How does an antibody grip a helical surface on which exposed hydrophobic side chains lie beside charged ones? It has to cover the oily patches without burying a charge that has no partner. That is the problem posed by this site on a tetratricopeptide repeat protein from Streptomyces.

Target sequence: MDAELAVLGHEHVVPGHPAVLSARELLGNVLAALGRHEEAGDQLDRVAEGRIRLLGPAHPWTVSAQELLREYRTP

Starting antibody Fv: VH: EVQLVESGGGLVQPGGSLRLSCAASGFKSLPLWMNWVRQAPGKGLEWVGEIINPLDRETTHYAESVKGRFTISRDDSKNSLYLQMNSLKTEDTAVYYCARLHPYFSGFGLPIGPEAPWGQGTTVTVSS VL: DIVMTQTPLSLSVTPGQPASISCKSSQSLVDDFGLKFLNWVLQKPGQSPQRLIYEISNRDSGVPDRFSGSGSGTDFTLKISRVEAEDVGVYYCMQDLEGPTFGQGTKLEIK

In silico complex, binder last:
Amino acid sequence: MDAELAVLGHEHVVPGHPAVLSARELLGNVLAALGRHEEAGDQLDRVAEGRIRLLGPAHPWTVSAQELLREYRTP
Amino acid sequence: EVQLVESGGGLVQPGGSLRLSCAASGFKSLPLWMNWVRQAPGKGLEWVGEIINPLDRETTHYAESVKGRFTISRDDSKNSLYLQMNSLKTEDTAVYYCARLHPYFSGFGLPIGPEAPWGQGTTVTVSS
Amino acid sequence: DIVMTQTPLSLSVTPGQPASISCKSSQSLVDDFGLKFLNWVLQKPGQSPQRLIYEISNRDSGVPDRFSGSGSGTDFTLKISRVEAEDVGVYYCMQDLEGPTFGQGTKLEIK
Repeated sequence: MDAELAVLGHEHVVPGHPAVLSARELLGNVLAALGRHEEAGDQLDRVAEGRIRLLGPAHPWTVSAQELLREYRTP
Repeated sequence: EVQLVESGGGLVQPGGSLRLSCAASGFKSLPLWMNWVRQAPGKGLEWVGEIINPLDRETTHYAESVKGRFTISRDDSKNSLYLQMNSLKTEDTAVYYCARLHPYFSGFGLPIGPEAPWGQGTTVTVSS
Repeated sequence: DIVMTQTPLSLSVTPGQPASISCKSSQSLVDDFGLKFLNWVLQKPGQSPQRLIYEISNRDSGVPDRFSGSGSGTDFTLKISRVEAEDVGVYYCMQDLEGPTFGQGTKLEIK
């Protein structure tokens, strides 16, 4: 299932925007469900990096992204 | 079937020390955010403390009632969580649980990720 | 610390009847990003606690749809539309915005 949906429909949304990071997380989760684990991990890595800058490393969204990244990249 | 199993409980005198262990199985890795919760006989649940290990930067927080006496640690190579309890008091008598209390938090609020299990508990009795 | 206050502390309910448990927090459990830090935990007699509801209204896996959570800000409610014998136990609300804290618990009994 292709999860690359038109995200939020916002013309001037920047890559680090919280909504863009959430859309990447959703894409990563769909990729993992499709068995595309390397791609899923790449998306979650970007999400975690963005959330560290935006929310800090201990924020629940950041910790959750790091957990998913580990999960998708562990065989 | 993820599982958390506590051990190390027992009878100890006031002022003594005890170290509890929590072994995780069925997880690929011990979750980054783990908690200890206790329940005194006939009483409600009381949070004891947490350990959060994002990017291998260990951060711990404790309930005021145990701060300075209890220390939480983890060993990711053994998928294990620990609670070192020092200067024990009779009011520390309880069943102690290790638990994953926090769901995965997604940007859309979707329920993603593994279960939030609690262990079976281990009993600590502090009495003369 | 965030104080969690439950009412009532005890309920006795005839099977098939509804039940409602209130929980109030000393500060908002919804942050600026819309994250919701209110959970409900059930401890059945002789068992370890188990999560029932997370983020105010999301049922955990395997939780029957007769359980529902609602609320906003500082006021939250757990409802059971039709109480069954297996629902006996102690219900706790729990915040996880900061170091988690629990309400006092509400003991549910069958009459």

Binder residues are marked VH or VL, and all others belong to the target. Numbering is sequential along each chain. All structures and outcomes here are computed predictions, plausible but untested. Each design is compared with the baseline, the best binder so far.

Suppose VH K28T, F105M and F108M were present. VH Lys28 hydrogen-bonds to the backbone of Glu71 and Thr74, VH Phe105 rests against Pro60 and Trp61, and VH Phe108 covers Ser22, Ala23 and Leu26. Would the binder become poorer?

Prediction: Yes, poorer. The design finds no reliable binding position, so its contacts are unknown. Flexible methionines may be weak substitutes for aromatic rings, though losing the lysine could matter as much. The starting binder remains the baseline.

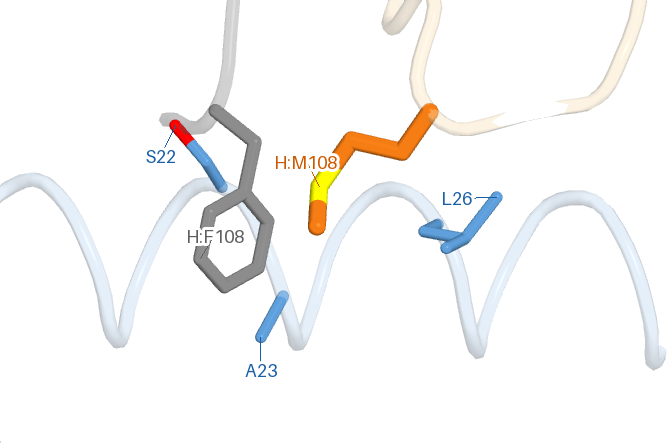
VH F108M near Ser22, Ala23 and Leu26, with the old binder overlaid on the new pose (old side chain gray, new orange, target residues blue). Each close-up shows one of several predicted models, with close polar atoms joined by dashes; only those that persist from model to model count as bonds in the text.

VH Gly113, in CDR-H3, has no lasting contact with the target. Does VH G113F make the binder stickier?

Prediction: No, it is expected to be about equally sticky. The new ring meets Leu68 and Glu71, VH Lys28 gains a salt bridge to Glu71, and VH Ser106 reaches Glu25. However, VH Phe105 loses its backbone hydrogen bond to Ser64, perhaps offsetting the gains. The change is not kept.

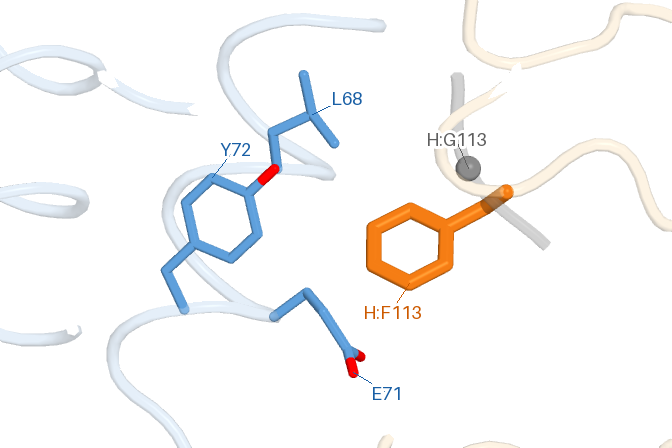
VH G113F with Leu68, Glu71 and Tyr72.

VH Pro54 touches Pro57, while VL Phe33 lies against Pro18, Leu55 and Trp61. Would VH P54Y with VL F33E hurt the binder's grip?

Prediction: Yes, modelled binding weakens, and both changes are dropped. No dependable arrangement emerges. Placing a carboxylate against a hydrophobic patch is a plausible cost, but its effect cannot be separated from the tyrosine's.

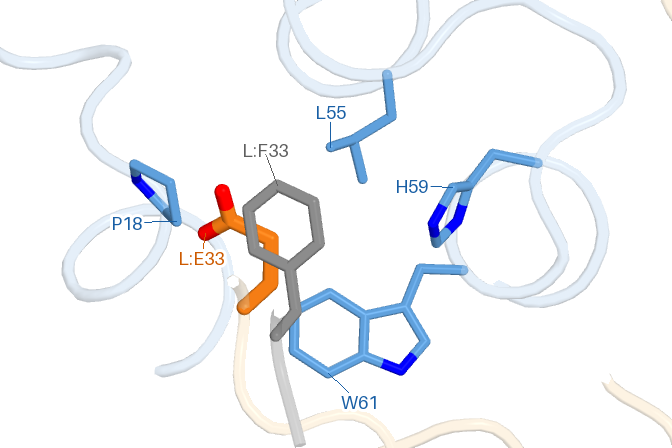
VL F33E with Pro18, Leu55, His59 and Trp61.

VH Phe108 covers the patch around Leu26, and VL Phe33 and VL Leu35 both touch Trp61. If we introduced VH F108H with VL F33I and L35I, should we expect improvement?

Prediction: No, expect a decline. The binder's placement is uncertain, so it is only a guess that the target misses the broad, nonpolar phenylalanine rings. The baseline stands.

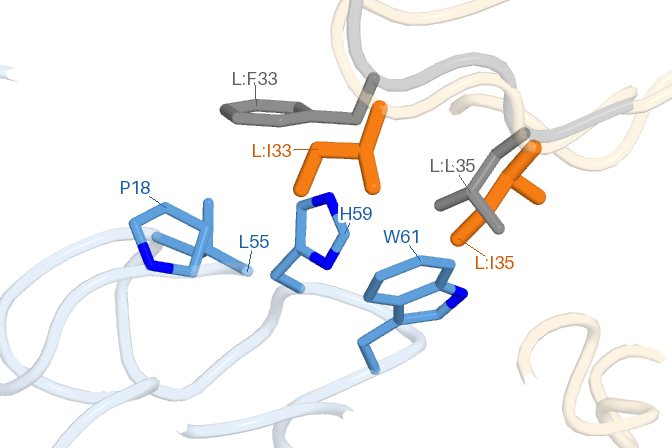
VL F33I and L35I with Pro18, Leu55, His59 and Trp61.

VH Trp33 lies on Pro60 and Val63. VH Phe105 contacts Pro60 and Trp61, and its backbone bonds to Ser64. Do VH W33R and F105Y reduce affinity?

Prediction: No, they raise the predicted affinity. VH Arg33 only grazes Pro60, Val63 and Glu67, and VH Tyr105 only brushes Trp61 and Ser64, so the contacts do not explain the gain. A positive charge near Glu67 might help. Both changes enter the baseline.

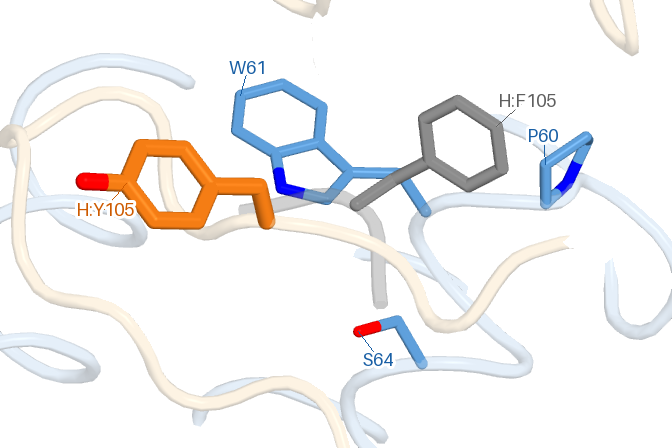
VH F105Y with Pro60, Trp61 and Ser64.

In this baseline, VH Tyr104 rests against Ser64. Would the VH Y104V design bind better or worse?

Prediction: Better, as modelled. Valine touches Leu68 as well as Ser64, suggesting that a compact, branched side chain fits against this helix more easily than a long aromatic one. The change is carried forward.

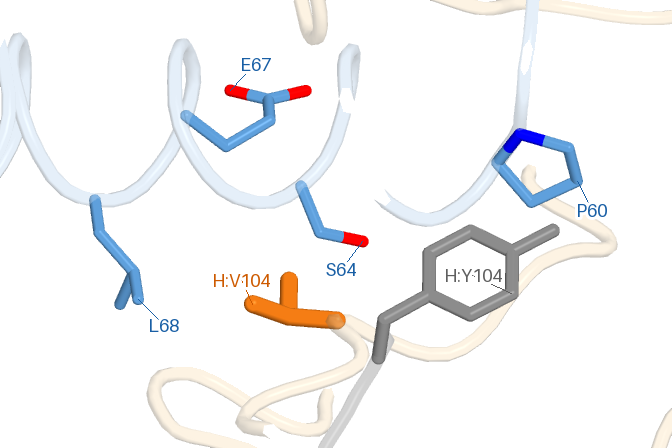
VH Y104V with Pro60, Ser64, Glu67 and Leu68.

VH Lys28 now forms a salt bridge with Glu71 and contacts Thr74, VH Ser29 hydrogen-bonds to Arg70, and VH Arg100 pairs with Glu67. Suppose VH K28H, S29W and R100I were present. Would the binder become poorer?

Prediction: Yes, far poorer. VH His28 touches Thr74 and VH Trp29 lies across Arg70, Glu71 and Thr74, but VH Ile100 makes no stable contact. The binder shifts, and CDR-H3 loses packing against Leu68 and Pro60. Removing the salt bridges to the glutamates probably costs more than the tryptophan supplies. Nothing is kept.

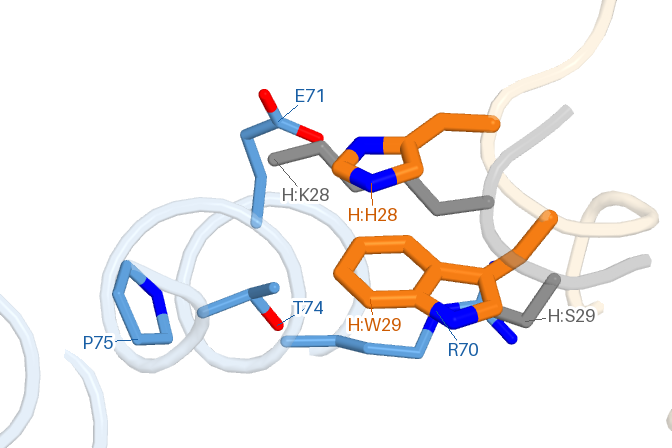
VH K28H and S29W with Arg70, Glu71, Thr74 and Pro75.

VH Leu30 hydrogen-bonds to Arg70 through its backbone. Does VH L30F make the binder stickier?

Prediction: No, computed binding is about the same. Phenylalanine keeps that bond and adds no contact, presumably because the main chain does the work here. The baseline retains leucine.

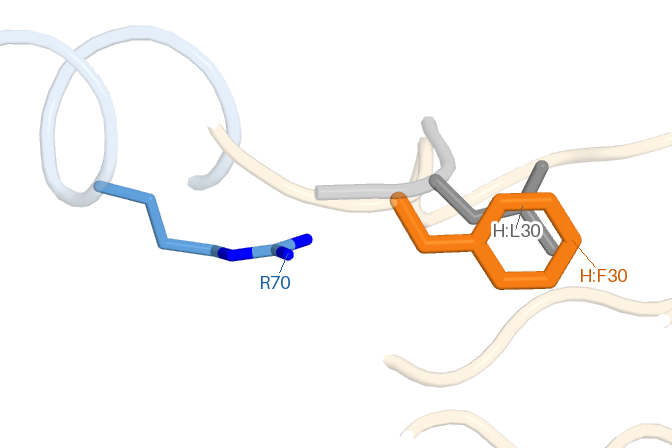
VH L30F with Arg70.

VH Leu32 nestles among Val63, Gln66, Glu67 and Arg70. VH Ile112 has no persistent contact, and VL Leu97 just reaches Pro60. Would VH L32K and I112L with VL L97I hurt the grip?

Prediction: Yes, binding is expected to weaken greatly, and the changes are discarded. There is no trustworthy structure to inspect. The lysine is the main suspect, since it brings a positive charge into a packed spot beside Arg70, while the other changes are conservative.

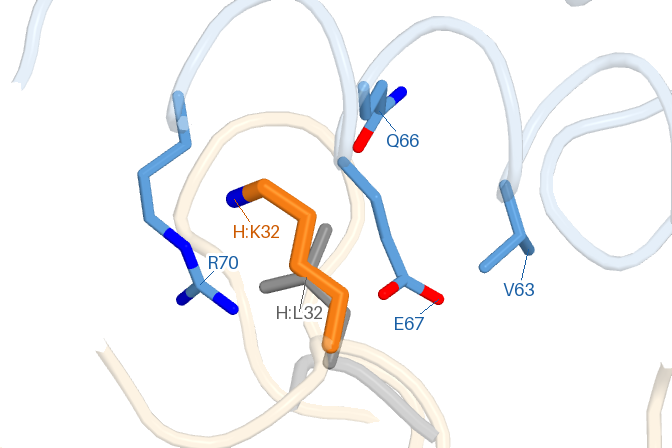
VH L32K with Val63, Gln66, Glu67 and Arg70.

VH Ser29 bonds to Arg70, and VH Gly107 skims Glu25. If we introduced VH S29H and G107A, should we expect improvement?

Prediction: No, expect no meaningful difference. VH His29 lies against Arg70 and Thr74 and hydrogen-bonds to the latter. VH Ala107 touches Ser22 and bonds through its backbone to Glu25. The contacts do not reveal why these additions bring no benefit, and the baseline stays.

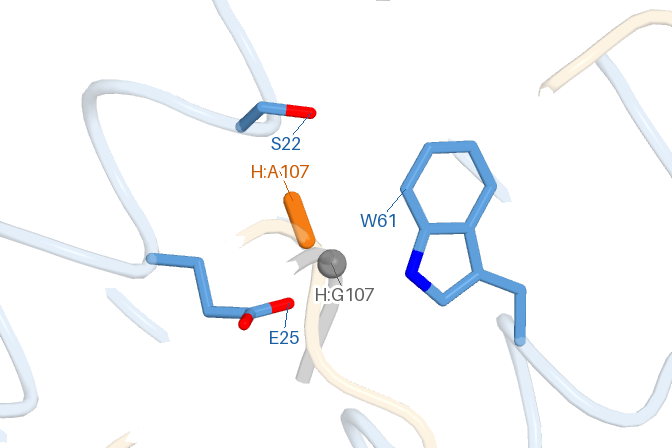
VH G107A with Ser22, Glu25 and Trp61.

VH Ser29 bonds to Arg70, VH Pro54 touches Pro57, and VL Leu35 touches Trp61. Do VH S29H and P54H with VL L35V reduce affinity?

Prediction: No, predicted affinity rises sharply. VH His29 rests on Arg70 and hydrogen-bonds to Thr74, VH His54 keeps Pro57 and adds a backbone hydrogen bond to Gln66, and VL Val35 still meets Trp61. Elsewhere, VL Asp31 gains a hydrogen bond to His59, although VH Arg74 approaches the like-charged Arg70 and VH Val104 leaves Leu68.

Replacing proline frees a backbone amide and may let the loop settle toward Gln66, while the smaller valine may let CDR-L1 draw closer. The credit belongs to the set, and all three changes join the baseline.

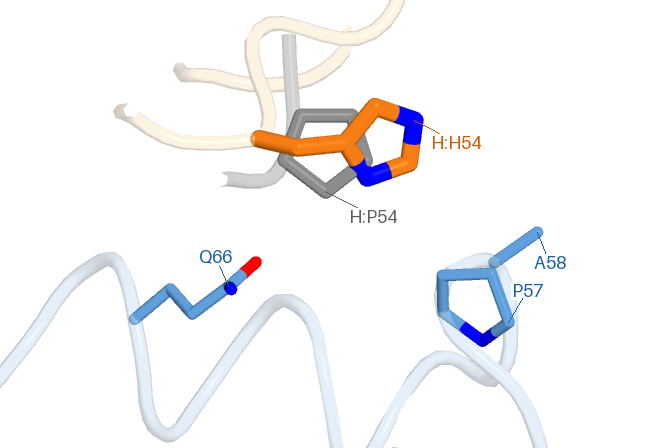
VH P54H with Pro57, Ala58 and Gln66.

VH Leu32 now contacts Gln66, Glu67 and Arg70, VH Leu55 meets Gln66 and Arg70, and VH Leu110 spans Asn29 and Leu68. Would a design with VH L32I, L55F and L110P bind better or worse?

Prediction: Far worse, as computed. VH Ile32 keeps leucine's contacts and adds Val63. VH Phe55 holds Gln66 but trades Arg70 for the target's Ala48 and Ile52, and VH Pro110 disengages. Proline may distort CDR-H3, or the other new shapes may fit poorly despite touching the target. None is kept.

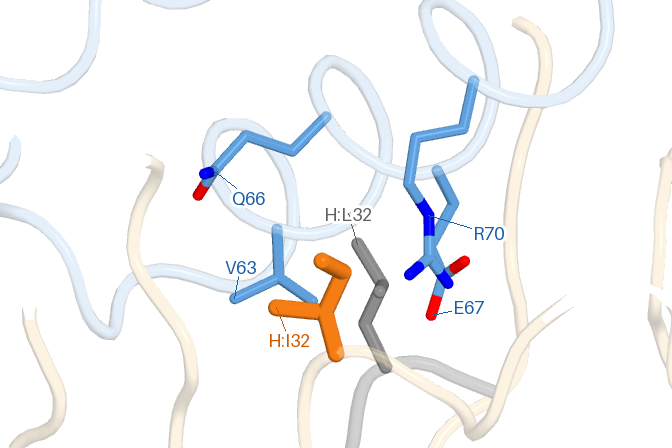
VH L32I with Val63, Gln66, Glu67 and Arg70.

Suppose VH L110T alone were present, replacing the leucine that touches Asn29 and Leu68. Would the binder become poorer?

Prediction: No, it should be about as good as before. Threonine makes no lasting contact, so the leucine's packing appears dispensable. Losing that packing is therefore unlikely to explain the previous design's decline by itself. The baseline is unchanged.

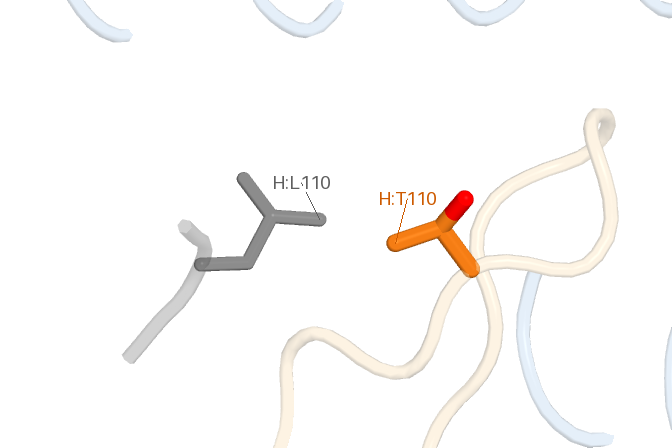
VH L110T, with the old binder overlaid on the new pose and no target residue near enough to draw.

VH His54 touches Pro57 and bonds to Gln66, while VH Ile112 now lies against Glu67 and Leu68. Do VH H54P and I112R make the binder stickier?

Prediction: No, it is modelled as less sticky. Proline keeps Pro57 but loses the backbone bond, and VH Arg112 finds no regular partner. VH Arg33 also leaves Val63, and VL Phe33 leaves Pro18. This fits a useful role for the Gln66 bond, though the lost isoleucine packing may contribute. Neither change is kept.

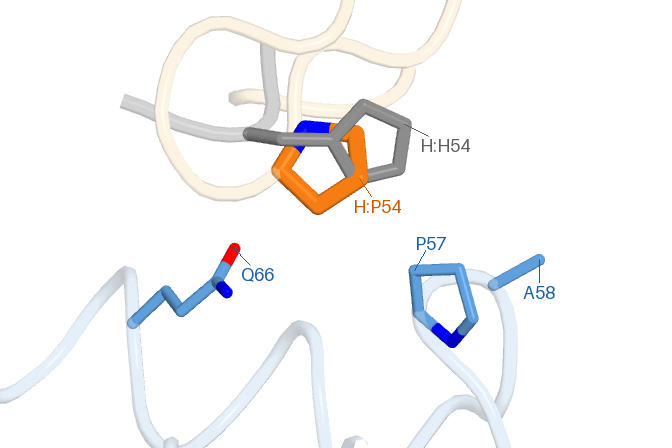
VH H54P with Pro57, Ala58 and Gln66.

VH His29 engages Arg70 and Thr74, and VH Leu55 leans on Gln66 and Arg70. Would VH H29S with L55V hurt the grip?

Prediction: Yes, a large loss of binding is expected. Serine only grazes Arg70, valine hardly reaches Gln66, and VH Lys28 slips off Pro75. The shorter side chains probably leave the surface around Arg70 poorly covered, with the blame undivided between them. The baseline holds.

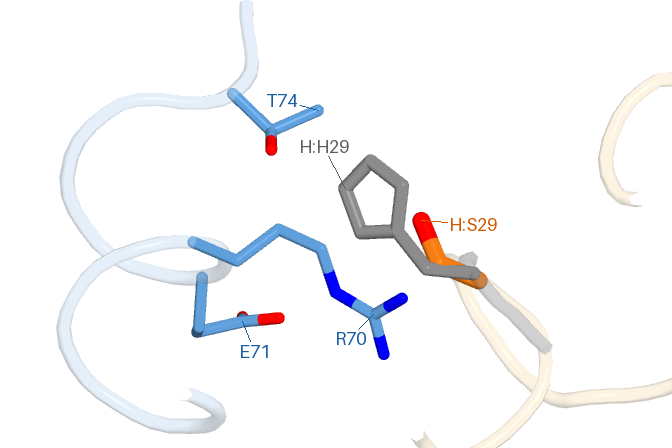
VH H29S with Arg70, Glu71 and Thr74.

The backbone of VH Leu30 bonds to Arg70, and VH Ile52 sits against Ala58. If we introduced VH L30Q and I52W, should we expect improvement?

Prediction: No, expect a steep decline. No convincing complex forms in the model. Since VH position 30 tolerates phenylalanine, crowding by tryptophan near Ala58 seems the likelier cause, although glutamine is not tested alone. Both changes are dropped.

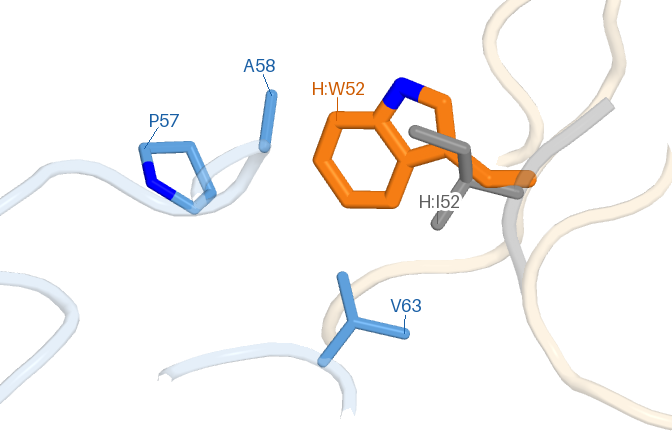
VH I52W with Pro57, Ala58 and Val63.

VH Leu32 fits against Gln66, Glu67 and Arg70, with a backbone bond to Glu67. VH Arg33 touches Val63 and hydrogen-bonds to the backbone of Ala58. Do VH L32N and R33F reduce affinity?

Prediction: Yes, computed affinity falls greatly. VH Asn32 contacts Val63 and Glu67 and bonds to Arg70, while VH Phe33 covers Pro60 and Val63. The bonds to Glu67 and Ala58 disappear, as does the packing of VH Ile52 against Ala58. The new contacts seem unable to replace these anchors, and the baseline stays.

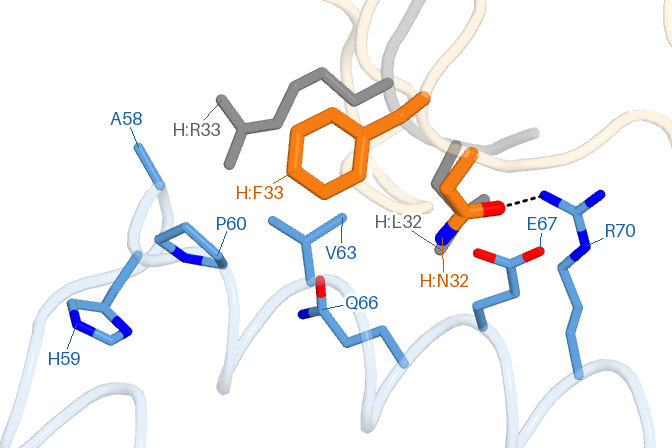
VH L32N and R33F with Ala58, Pro60, Val63, Gln66, Glu67 and Arg70.

VH His29 rests on Arg70 and bonds to Thr74. Would the VH H29R design bind better or worse than the baseline?

Prediction: Neither, as modelled binding is about the same. Arginine contacts Arg70, hydrogen-bonds to Thr74 and adds a salt bridge to Glu71. Repulsion from nearby Arg70 may cancel that gain. Histidine is retained.

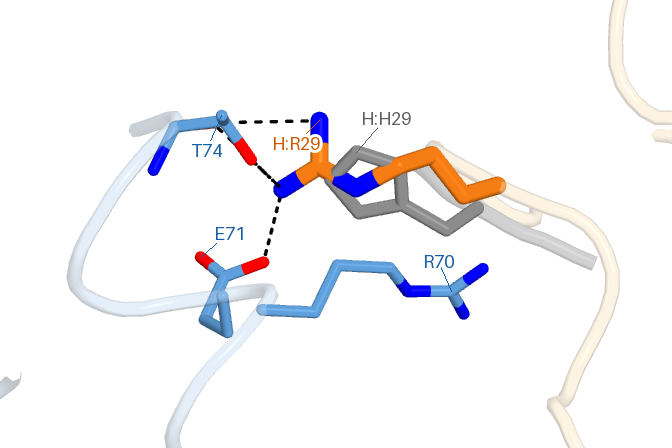
VH H29R with Arg70, Glu71 and Thr74.

The best design overall carries VH S29H, W33R, P54H, Y104V and F105Y with VL L35V. It is predicted to bind far better than the starting antibody, through a confidently modelled interface.

Final sequence: VH: EVQLVESGGGLVQPGGSLRLSCAASGFKHLPLRMNWVRQAPGKGLEWVGEIINHLDRETTHYAESVKGRFTISRDDSKNSLYLQMNSLKTEDTAVYYCARLHPVYSGFGLPIGPEAPWGQGTTVTVSS VL: DIVMTQTPLSLSVTPGQPASISCKSSQSLVDDFGVKFLNWVLQKPGQSPQRLIYEISNRDSGVPDRFSGSGSGTDFTLKISRVEAEDVGVYYCMQDLEGPTFGQGTKLEIK

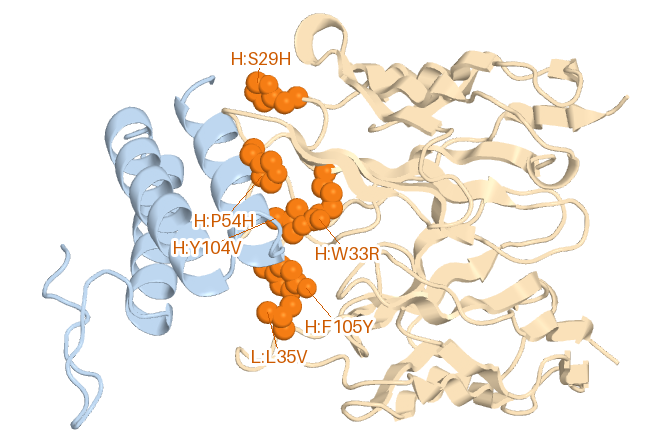
The whole final complex, with the target pale blue, the binder pale orange and side chains that differ from the start as orange spheres.

What does this target want from a binder? The predictions favor positive partners for its glutamates, with VH Lys28 at Glu71 and VH Arg100 at Glu67. Around Gln66 and Arg70, they favor leucines at VH 32 and 55, along with a residue at VH 29 long enough to reach Thr74, either histidine or arginine. Along the loop containing Pro57 and Ala58, the preferred combination is VH Arg33, VH Ile52 and VH His54, whose backbone can bond to Gln66. The hydrophobic patch around Pro60 and Trp61 is covered by nonpolar VL Phe33, VL Val35 and VL Phe37, with VL Asp31 bonding to His59 at its edge. In CDR-H3, VH Phe108 covers Leu26, and valine is preferred to tyrosine at VH 104.

The predictions disfavor designs that remove the salt bridges, put charged or polar residues at VH 32 or VL 33, add bulk at VH 52, or shorten the side chains around Arg70. Those warnings come from grouped changes, so each is an inference. Single changes at VH 30, 110 and 113 make little difference, and extra contacts alone do not guarantee better predicted binding.